# Tuning an antibody Fv against a Lutibacter DUF4377 protein

The target was a DUF4377 domain-containing protein from Lutibacter, possibly a single domain of it.

Target sequence: MKALLTFFTIISLAFGKNDQEVFTMKAIFDGFEDDTYFFTDSEDETYYIQEVTAEVTKTYDLKDIKYNGKTFNVTYETQKRIDENNEPYEVFVITKLTLVE

Starting Fv, numbered sequentially along each chain: VH: EVQLVESGGGLVQPGGSLRLSCAASGFSVYRSEIHWVRQSPGKGLEWVARIFALKDSTRYADSVKGRFTISADTSKNTAYLQMNSLRAEDTAIYYCSRIDYKRGRRFDYWGQGTLVTVSS VL: DIQMTQSPILLSASVGDRVTITCRASQDIYSFLAWYQQRTNGSPRLLIYSASTLRSGVPSRFSGSRSGTDFTLTISSLQPEDEADYYCQQTLRIPFTFGAGTKVEIK

Structure prediction before any mutation:
Amino acid sequence: MKALLTFFTIISLAFGKNDQEVFTMKAIFDGFEDDTYFFTDSEDETYYIQEVTAEVTKTYDLKDIKYNGKTFNVTYETQKRIDENNEPYEVFVITKLTLVE
Amino acid sequence: EVQLVESGGGLVQPGGSLRLSCAASGFSVYRSEIHWVRQSPGKGLEWVARIFALKDSTRYADSVKGRFTISADTSKNTAYLQMNSLRAEDTAIYYCSRIDYKRGRRFDYWGQGTLVTVSS
Amino acid sequence: DIQMTQSPILLSASVGDRVTITCRASQDIYSFLAWYQQRTNGSPRLLIYSASTLRSGVPSRFSGSRSGTDFTLTISSLQPEDEADYYCQQTLRIPFTFGAGTKVEIK
Repeated sequence: MKALLTFFTIISLAFGKNDQEVFTMKAIFDGFEDDTYFFTDSEDETYYIQEVTAEVTKTYDLKDIKYNGKTFNVTYETQKRIDENNEPYEVFVITKLTLVE
Repeated sequence: EVQLVESGGGLVQPGGSLRLSCAASGFSVYRSEIHWVRQSPGKGLEWVARIFALKDSTRYADSVKGRFTISADTSKNTAYLQMNSLRAEDTAIYYCSRIDYKRGRRFDYWGQGTLVTVSS
Repeated sequence: DIQMTQSPILLSASVGDRVTITCRASQDIYSFLAWYQQRTNGSPRLLIYSASTLRSGVPSRFSGSRSGTDFTLTISSLQPEDEADYYCQQTLRIPFTFGAGTKVEIK
């Protein structure tokens, strides 16, 4: 499990995206709350995803409670944002989502 | 203004207990990760525990599992670290800090620290 | 656990010098690295997050960079108020782990 996450992370670097980092994980979807999509992996690590692309939402609208408790293969990346006070921050954005049957 | 204030440190004998408090202002303890990080001359900075009250989720370093309990009283906007079965190796300055999970994983604000001394 | 190896332990430099502190992660942590400053009797203060992003209010003489698992904090022109201990921290996953620290002294 830990080795798989590390391996996926290394593969993300090998894919050679410019300054963007792309990650993959297999995780249980815990629901959408407080403008956040919550996931938990098999190591009990919690992931906080702020956004999902429109393309992914067409297949899986994660605001639908029927997906709570389902396991997904999740591809996500960091993206930069600026708040109302011109303070930079980073969010995670899901760019690919595959339900694990 | 975001502020964290630790309290409750002191001198305690091995096997004893202390409860530390982390009073927060300028942000919601309920919607943040609150962390305890300790600092000692021998081990430097060491992560201890986390609470995320919104998801009712807690995590502990292996060195404190079963002895320390992190909790929060969201009505007081305060987190706590109950430390039981204290050992000499627990002697440290204890800081609380936060992570705003919507803005990324980093300890952006720290309290002043509270000293815990475990000695005969 | 992810080990963070920080060097040097002690760095002595003059005002105006360029100062470089390095931190190596025991495995890939991507850009999930933060740098903290701690002055004598003070608390840690976040300087840089995401390896290279300067926190608002931190002087622009501070910068961070990444090459693989090697991370660098640079102070381009050392000032007297920069005398402090500096720590790196991986922010990828719990348990969060810190470098042993670098004491920067003005000589």

All structures and outcomes here came from model predictions, not experiments.

## The CDR3 loops and their neighbours

With H:R105T and L:I94L (H: and L: mark the binder's chains; target residues have no prefix), the binder was expected to bind about as tightly as the starting baseline. Threonine gave up the arginine's salt bridge with E45 and hydrogen bond to the T46 backbone, while L:L94, like isoleucine, only grazed E45. A new backbone hydrogen bond from H:Y101 to Q50 may have compensated.

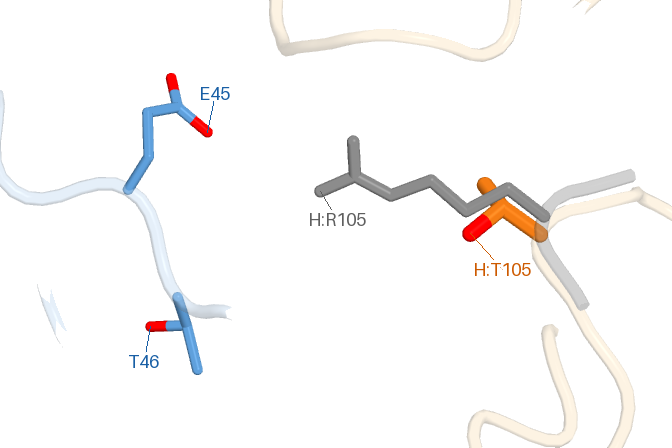
H:R105T near E45 and T46, with the old side chain gray, the new one orange and target residues blue. The close-ups each come from a single predicted structure, whose polar contacts are dashed; the text goes by what most predictions agree on, which may be fewer bonds.

The H:D56S and H:R106Q changes seemed to do little to predicted binding. Neither residue at H:56 engaged the target, and glutamine lost only the arginine's faint contact with P88 and Y89.

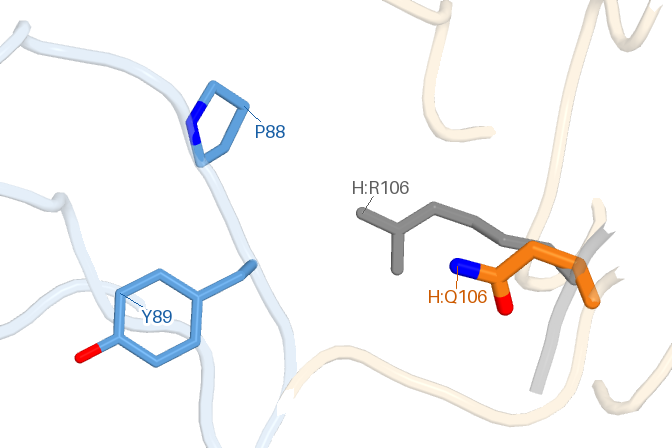
H:R106Q near P88 and Y89.

On the next prediction, H:K102S, L:Y30S, L:F32Y and L:R93Y would make binding far weaker. No reliable complex emerged, leaving only the old contacts as evidence. H:K102 had formed a salt bridge with D34, L:Y30 had covered E21 and F23, and L:F32 had rested against F23 and F92. Disturbing both patches together may have been too much.

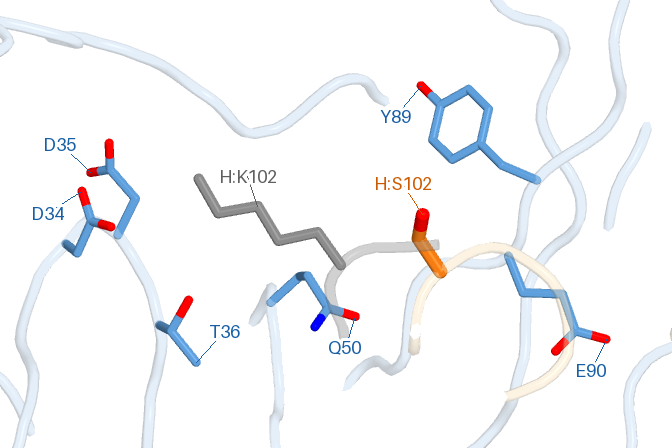
H:K102S with D34, D35 and T36.

With L:T91N and L:I94L, expected binding stayed about the same. L:91 remained out of contact and L:94 marginal. H:R105 let go of E45 and T46, while H:R103 gained a backbone hydrogen bond with E90, perhaps an even trade.

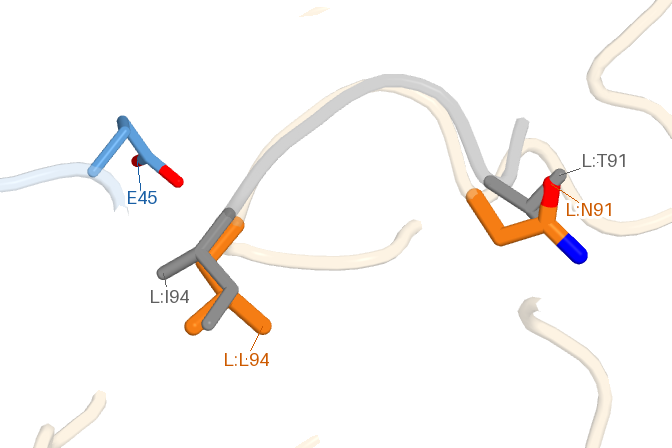
L:I94L and L:T91N near E45.

## The rim around E21

Together, H:Y30H, L:D28N, L:S31R and L:T53S seemed to hurt predicted binding. L:R31 traded serine's side-chain hydrogen bond to E21 for one to T78 and a salt bridge with E90, while L:S53 lost threonine's packing against P88. The other mutations lay at the fringe. An added salt bridge did not guarantee a better design.

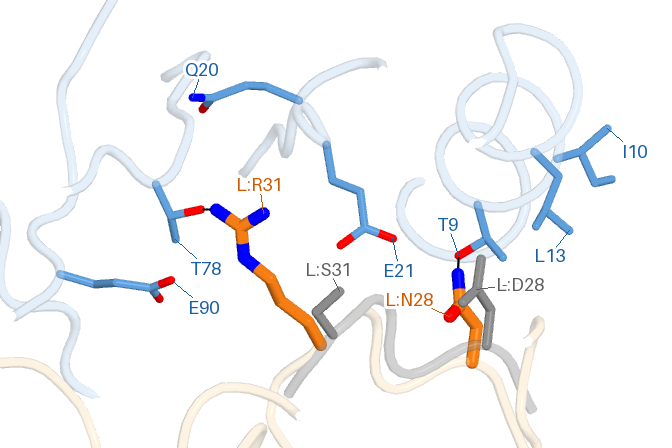
L:S31R and L:D28N with E21, T78 and E90.

## The surface around D34, F38 and Y48

On this prediction, H:F52S, H:Y101M, H:R106Y and L:F32W would weaken binding. Serine largely vacated the phenylalanine's place against F38 and Y48. Methionine still reached both, but lost the tyrosine's contact with T36 and hydrogen bond to D34. L:W32 retained F23 and F92, so the thinner heavy-chain packing was the likelier cause.

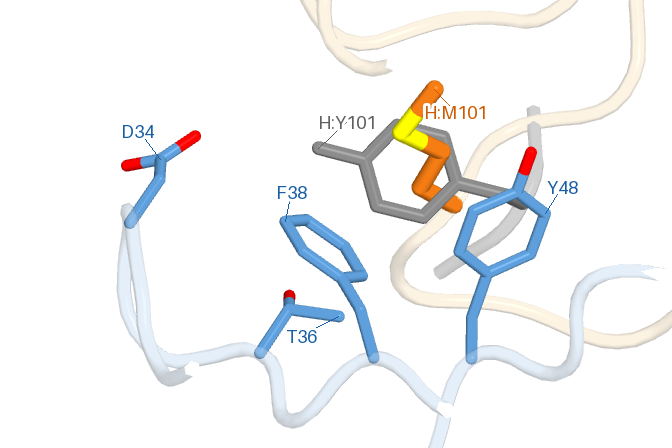
H:Y101M with D34, T36, F38 and Y48.

With H:R31I and H:R105T, the binder was expected to bind less tightly. The salt bridges to D34 and E45 both went, as did H:K102's hydrogen bond to the D34 backbone. Since H:R105T had been tolerated earlier, suspicion fell on H:R31I in this background.

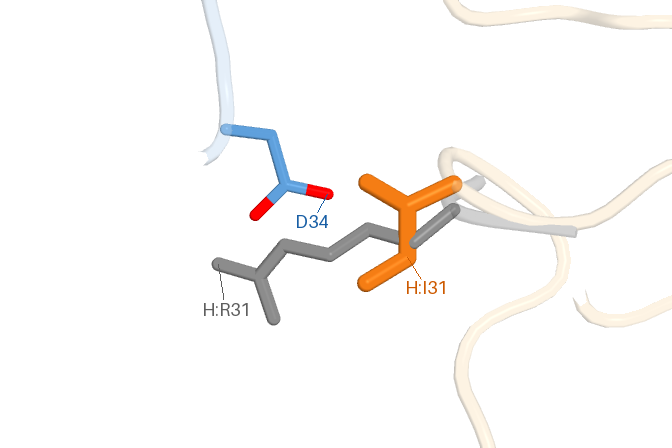
H:R31I beside D34.

The combination of H:Y30F, H:F52R, H:Y101F and H:R105K seemed to hurt predicted binding badly, and the binder could not be placed with confidence. It put a charge where H:F52 had met F38 and Y48, and removed the H:Y101 hydroxyl that could bond to D34. Either might have contributed.

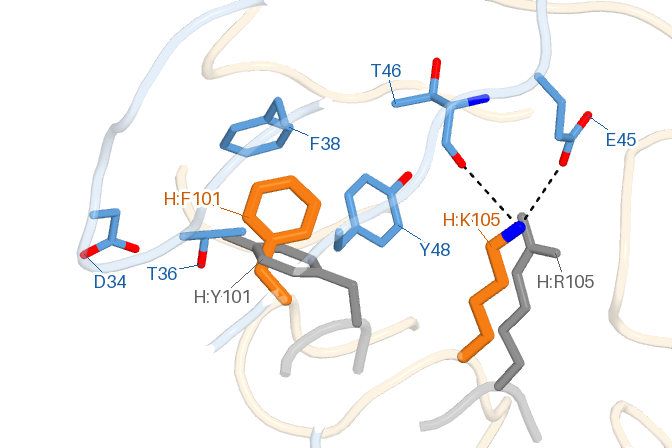
H:Y101F and H:R105K with D34, F38, E45 and Y48.

On this prediction, H:E33I and H:F52L would make binding stronger. Isoleucine lost the glutamate's hydrogen bond to Y48 but still lay against that ring, and leucine kept F38 while releasing Y48. H:G104 gained a backbone hydrogen bond with E90 and H:Y101 one with Q50, although H:R105 left E45 and T46. Aliphatic side chains plausibly suited this aromatic patch, and removing a carboxylate may have helped beside so acidic a target. Both mutations entered the baseline.

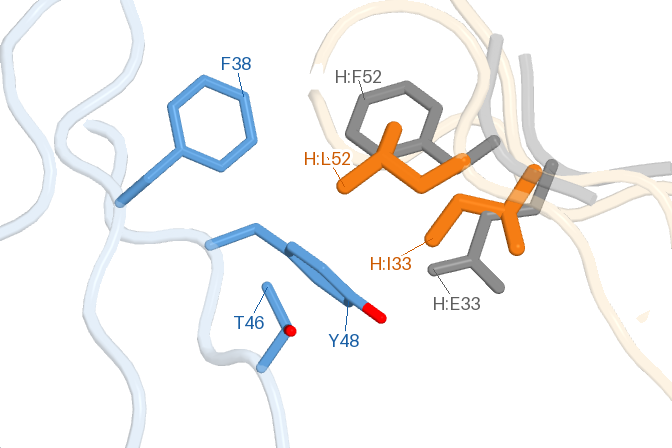
H:F52L and H:E33I with F38, T46 and Y48.

With H:R31I and H:R106Q, the binder was expected to bind less tightly than this new baseline. Isoleucine touched D34 as arginine had, but H:K102 lost its packing there and H:Q106 stood clear of the target. Reduced positive charge may have mattered, though the contacts explained little.

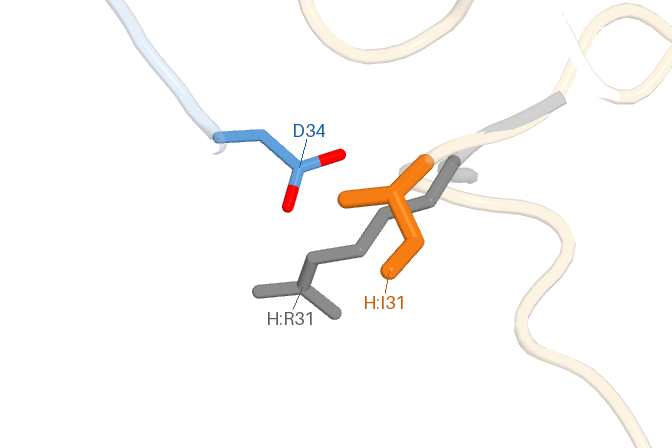
H:R31I next to D34.

## The CDR2 loops and the strand carrying E90

The H:R50Q, H:K55Q, L:S50T and L:S56R changes seemed to hurt predicted binding greatly. H:K55 had bridged to E33, bonded to the D30 backbone and leaned on F38; glutamine only brushed them. L:T50 lost serine's hydrogen bond to E90, and L:R56 shifted from E87 to N85. A new hydrogen bond from H:Q50 to Y48 apparently could not offset these losses.

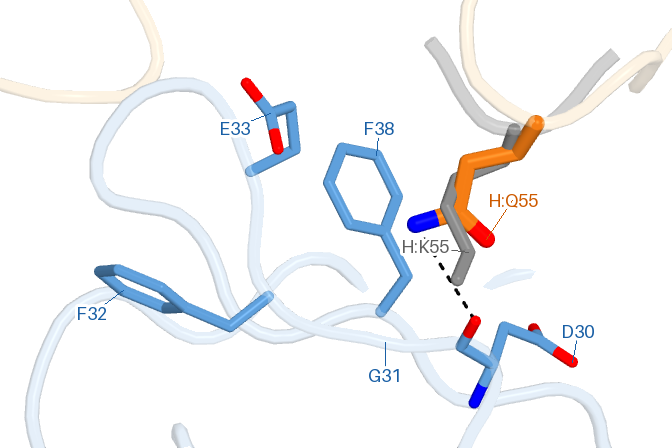
H:K55Q with D30, E33 and F38, the old binder laid onto the new pose.

On this prediction, H:R31T, H:A53P, H:R105T and H:R106E would make binding weaker. The threonines preserved contact with D34 and F92 respectively, and H:P53 stayed off the target, but H:G104's backbone bond with E90 disappeared. That loss, or the shift toward negative charge, could have been responsible.

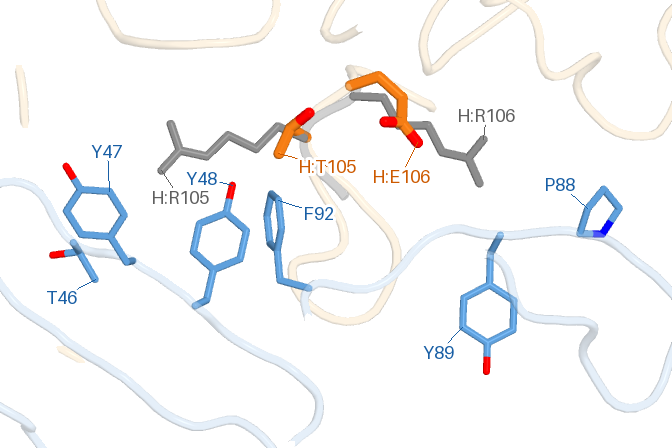
H:R105T and H:R106E with Y48, P88, Y89 and F92.

With H:T58I, H:R105T, H:F107L and L:I94L, the binder was expected to bind more tightly. H:T105 hydrogen-bonded to Y48, whereas arginine had rested against F92. H:58 and H:107 touched no target residue consistently, and L:94 still only skimmed E45. Because H:R105T with L:I94L had been neutral on the starting design, the gain may have depended on the new background or on indirect loop shaping. All four mutations joined the baseline.

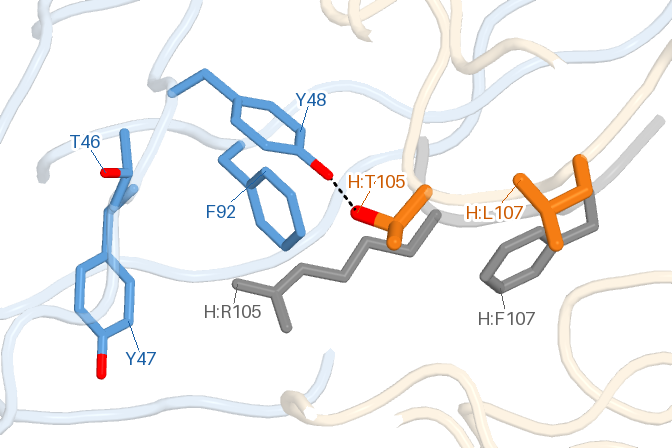
H:R105T and H:F107L with T46, Y48 and F92.

## Side chains facing Y48 and E45

The H:I33Y and L:S56A changes seemed to hurt predicted binding severely, leaving no dependable pose. Tyrosine may have been too bulky for the space against Y48, where glutamate and isoleucine had both fitted. The replacement of L:S56, which had touched E87, could not be excluded as a cause.

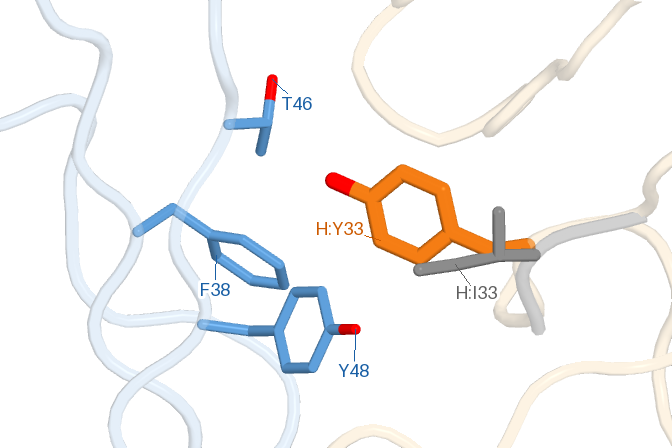
H:I33Y with F38, T46 and Y48, the variant laid onto the earlier design's pose.

On this prediction, L:R55K and L:L94F would weaken binding. Neither altered its own contacts appreciably, yet the hydrogen bonds from H:G104 to E90 and H:T105 to Y48 vanished. The larger phenylalanine may have nudged CDR-H3.

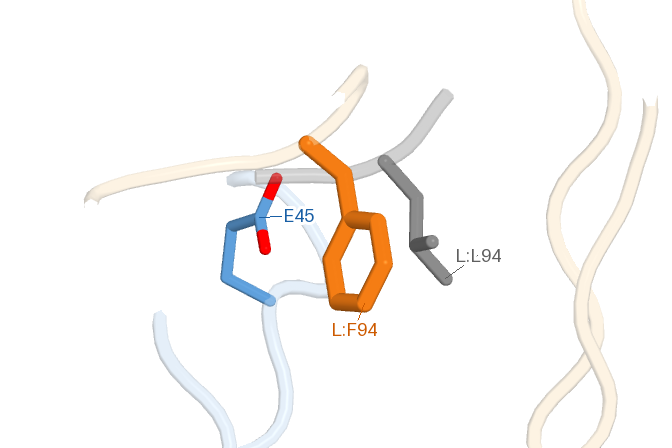
L:L94F near E45.

With H:R59H and L:L94K, the binder was expected to bind far less tightly, and its placement became uncertain. H:R59 had supplied a salt bridge to E45, which the shorter, mostly neutral histidine would struggle to keep. Lysine near E45 offered no rescue and may itself have been disruptive.

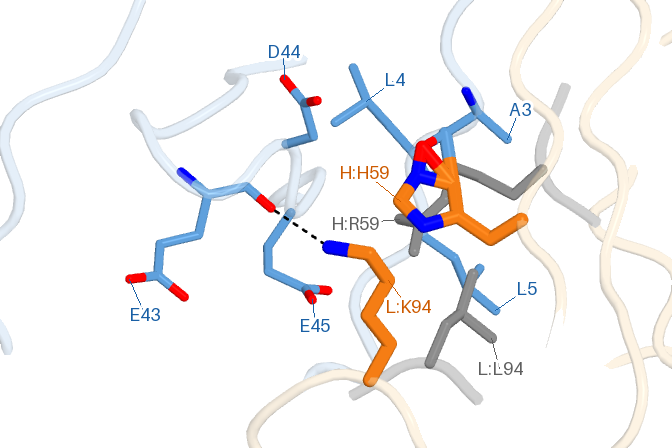
H:R59H and L:L94K with E43, D44 and E45.

## Heavy-chain loops at E90 and D34

The H:G104R and L:R93K changes seemed to hurt predicted binding. Arginine spread across T78, E90, V91 and F92 and formed a salt bridge with E90, but glycine's backbone hydrogen bond was gone. L:K93 just reached E45. The close backbone approach allowed by glycine was perhaps worth more than the added surface.

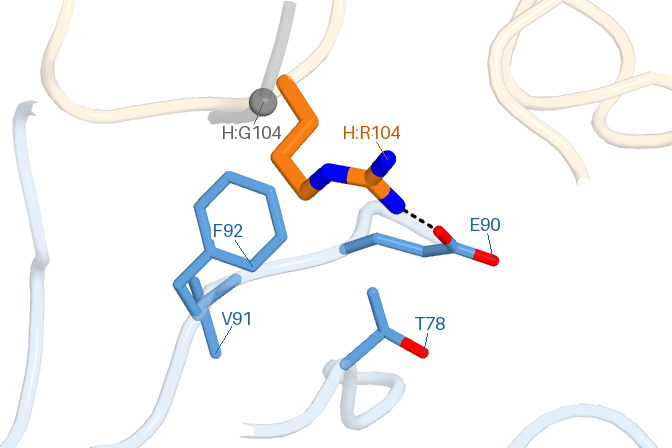
H:G104R with T78, E90, V91 and F92.

On this prediction, H:Y30S and H:R31I would leave binding about unchanged. H:30 remained uninvolved, and isoleucine kept contact with D34 without the salt bridge. H:T105 also exchanged its Y48 bond for packing against F92. Neither polar contact therefore looked essential, and the cost of replacing H:R31 appeared to depend on context.

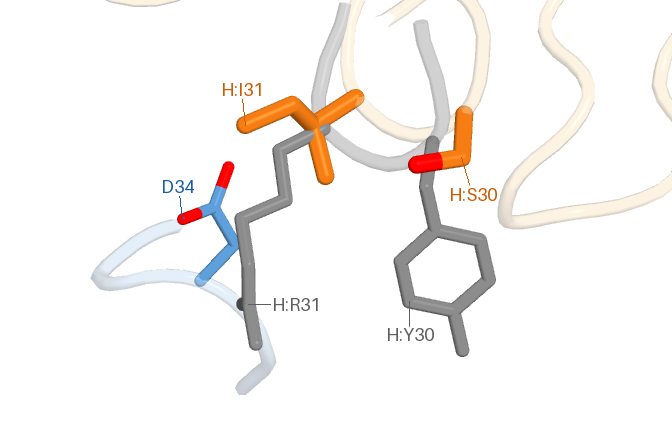
H:R31I and H:Y30S near D34.

## What the target wanted

The best design carried H:E33I, H:F52L, H:T58I, H:R105T, H:F107L and L:I94L, and its predicted binding was far better than the start's, with a confidently modelled interface.

Final Fv: VH: EVQLVESGGGLVQPGGSLRLSCAASGFSVYRSIIHWVRQSPGKGLEWVARILALKDSIRYADSVKGRFTISADTSKNTAYLQMNSLRAEDTAIYYCSRIDYKRGTRLDYWGQGTLVTVSS VL: DIQMTQSPILLSASVGDRVTITCRASQDIYSFLAWYQQRTNGSPRLLIYSASTLRSGVPSRFSGSRSGTDFTLTISSLQPEDEADYYCQQTLRLPFTFGAGTKVEIK

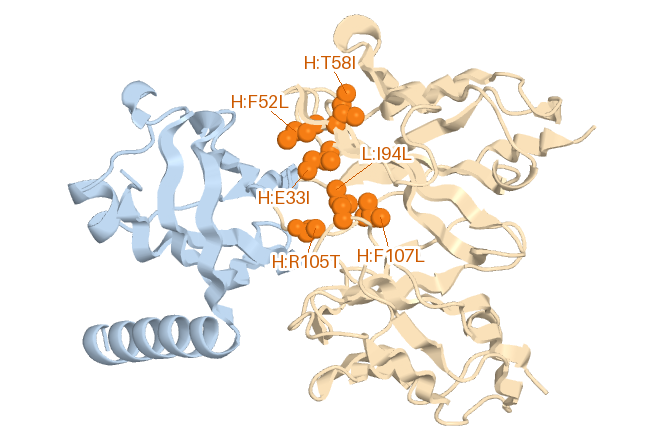
The final complex, with the target pale blue, the binder pale orange and side chains differing from the start as orange spheres.

The predictions favored medium-sized aliphatic side chains at H:33 and H:52 against Y48 and F38, alongside H:Y101, whose ring covered that patch and whose hydroxyl suited D34. Aromatic L:Y30 and L:F32 covered a second patch around F23 and F92.

Around these, the favored design placed basic residues opposite acids: H:K55 at E33, H:R59 at E45, H:K102 and the more replaceable H:R31 at D34, H:R103 at D83 and E87, and L:R66 at E21. Near E90, the predictions preferred glycine at H:104 and serine at L:50, while threonine could serve at H:105.

They argued against bulky rings at H:33 or L:94, serine or arginine at H:52, stripping the charge from H:55, H:59 or H:102, and arginine at L:31 or H:104. Since mutations always came in groups, each of these preferences remained an inference.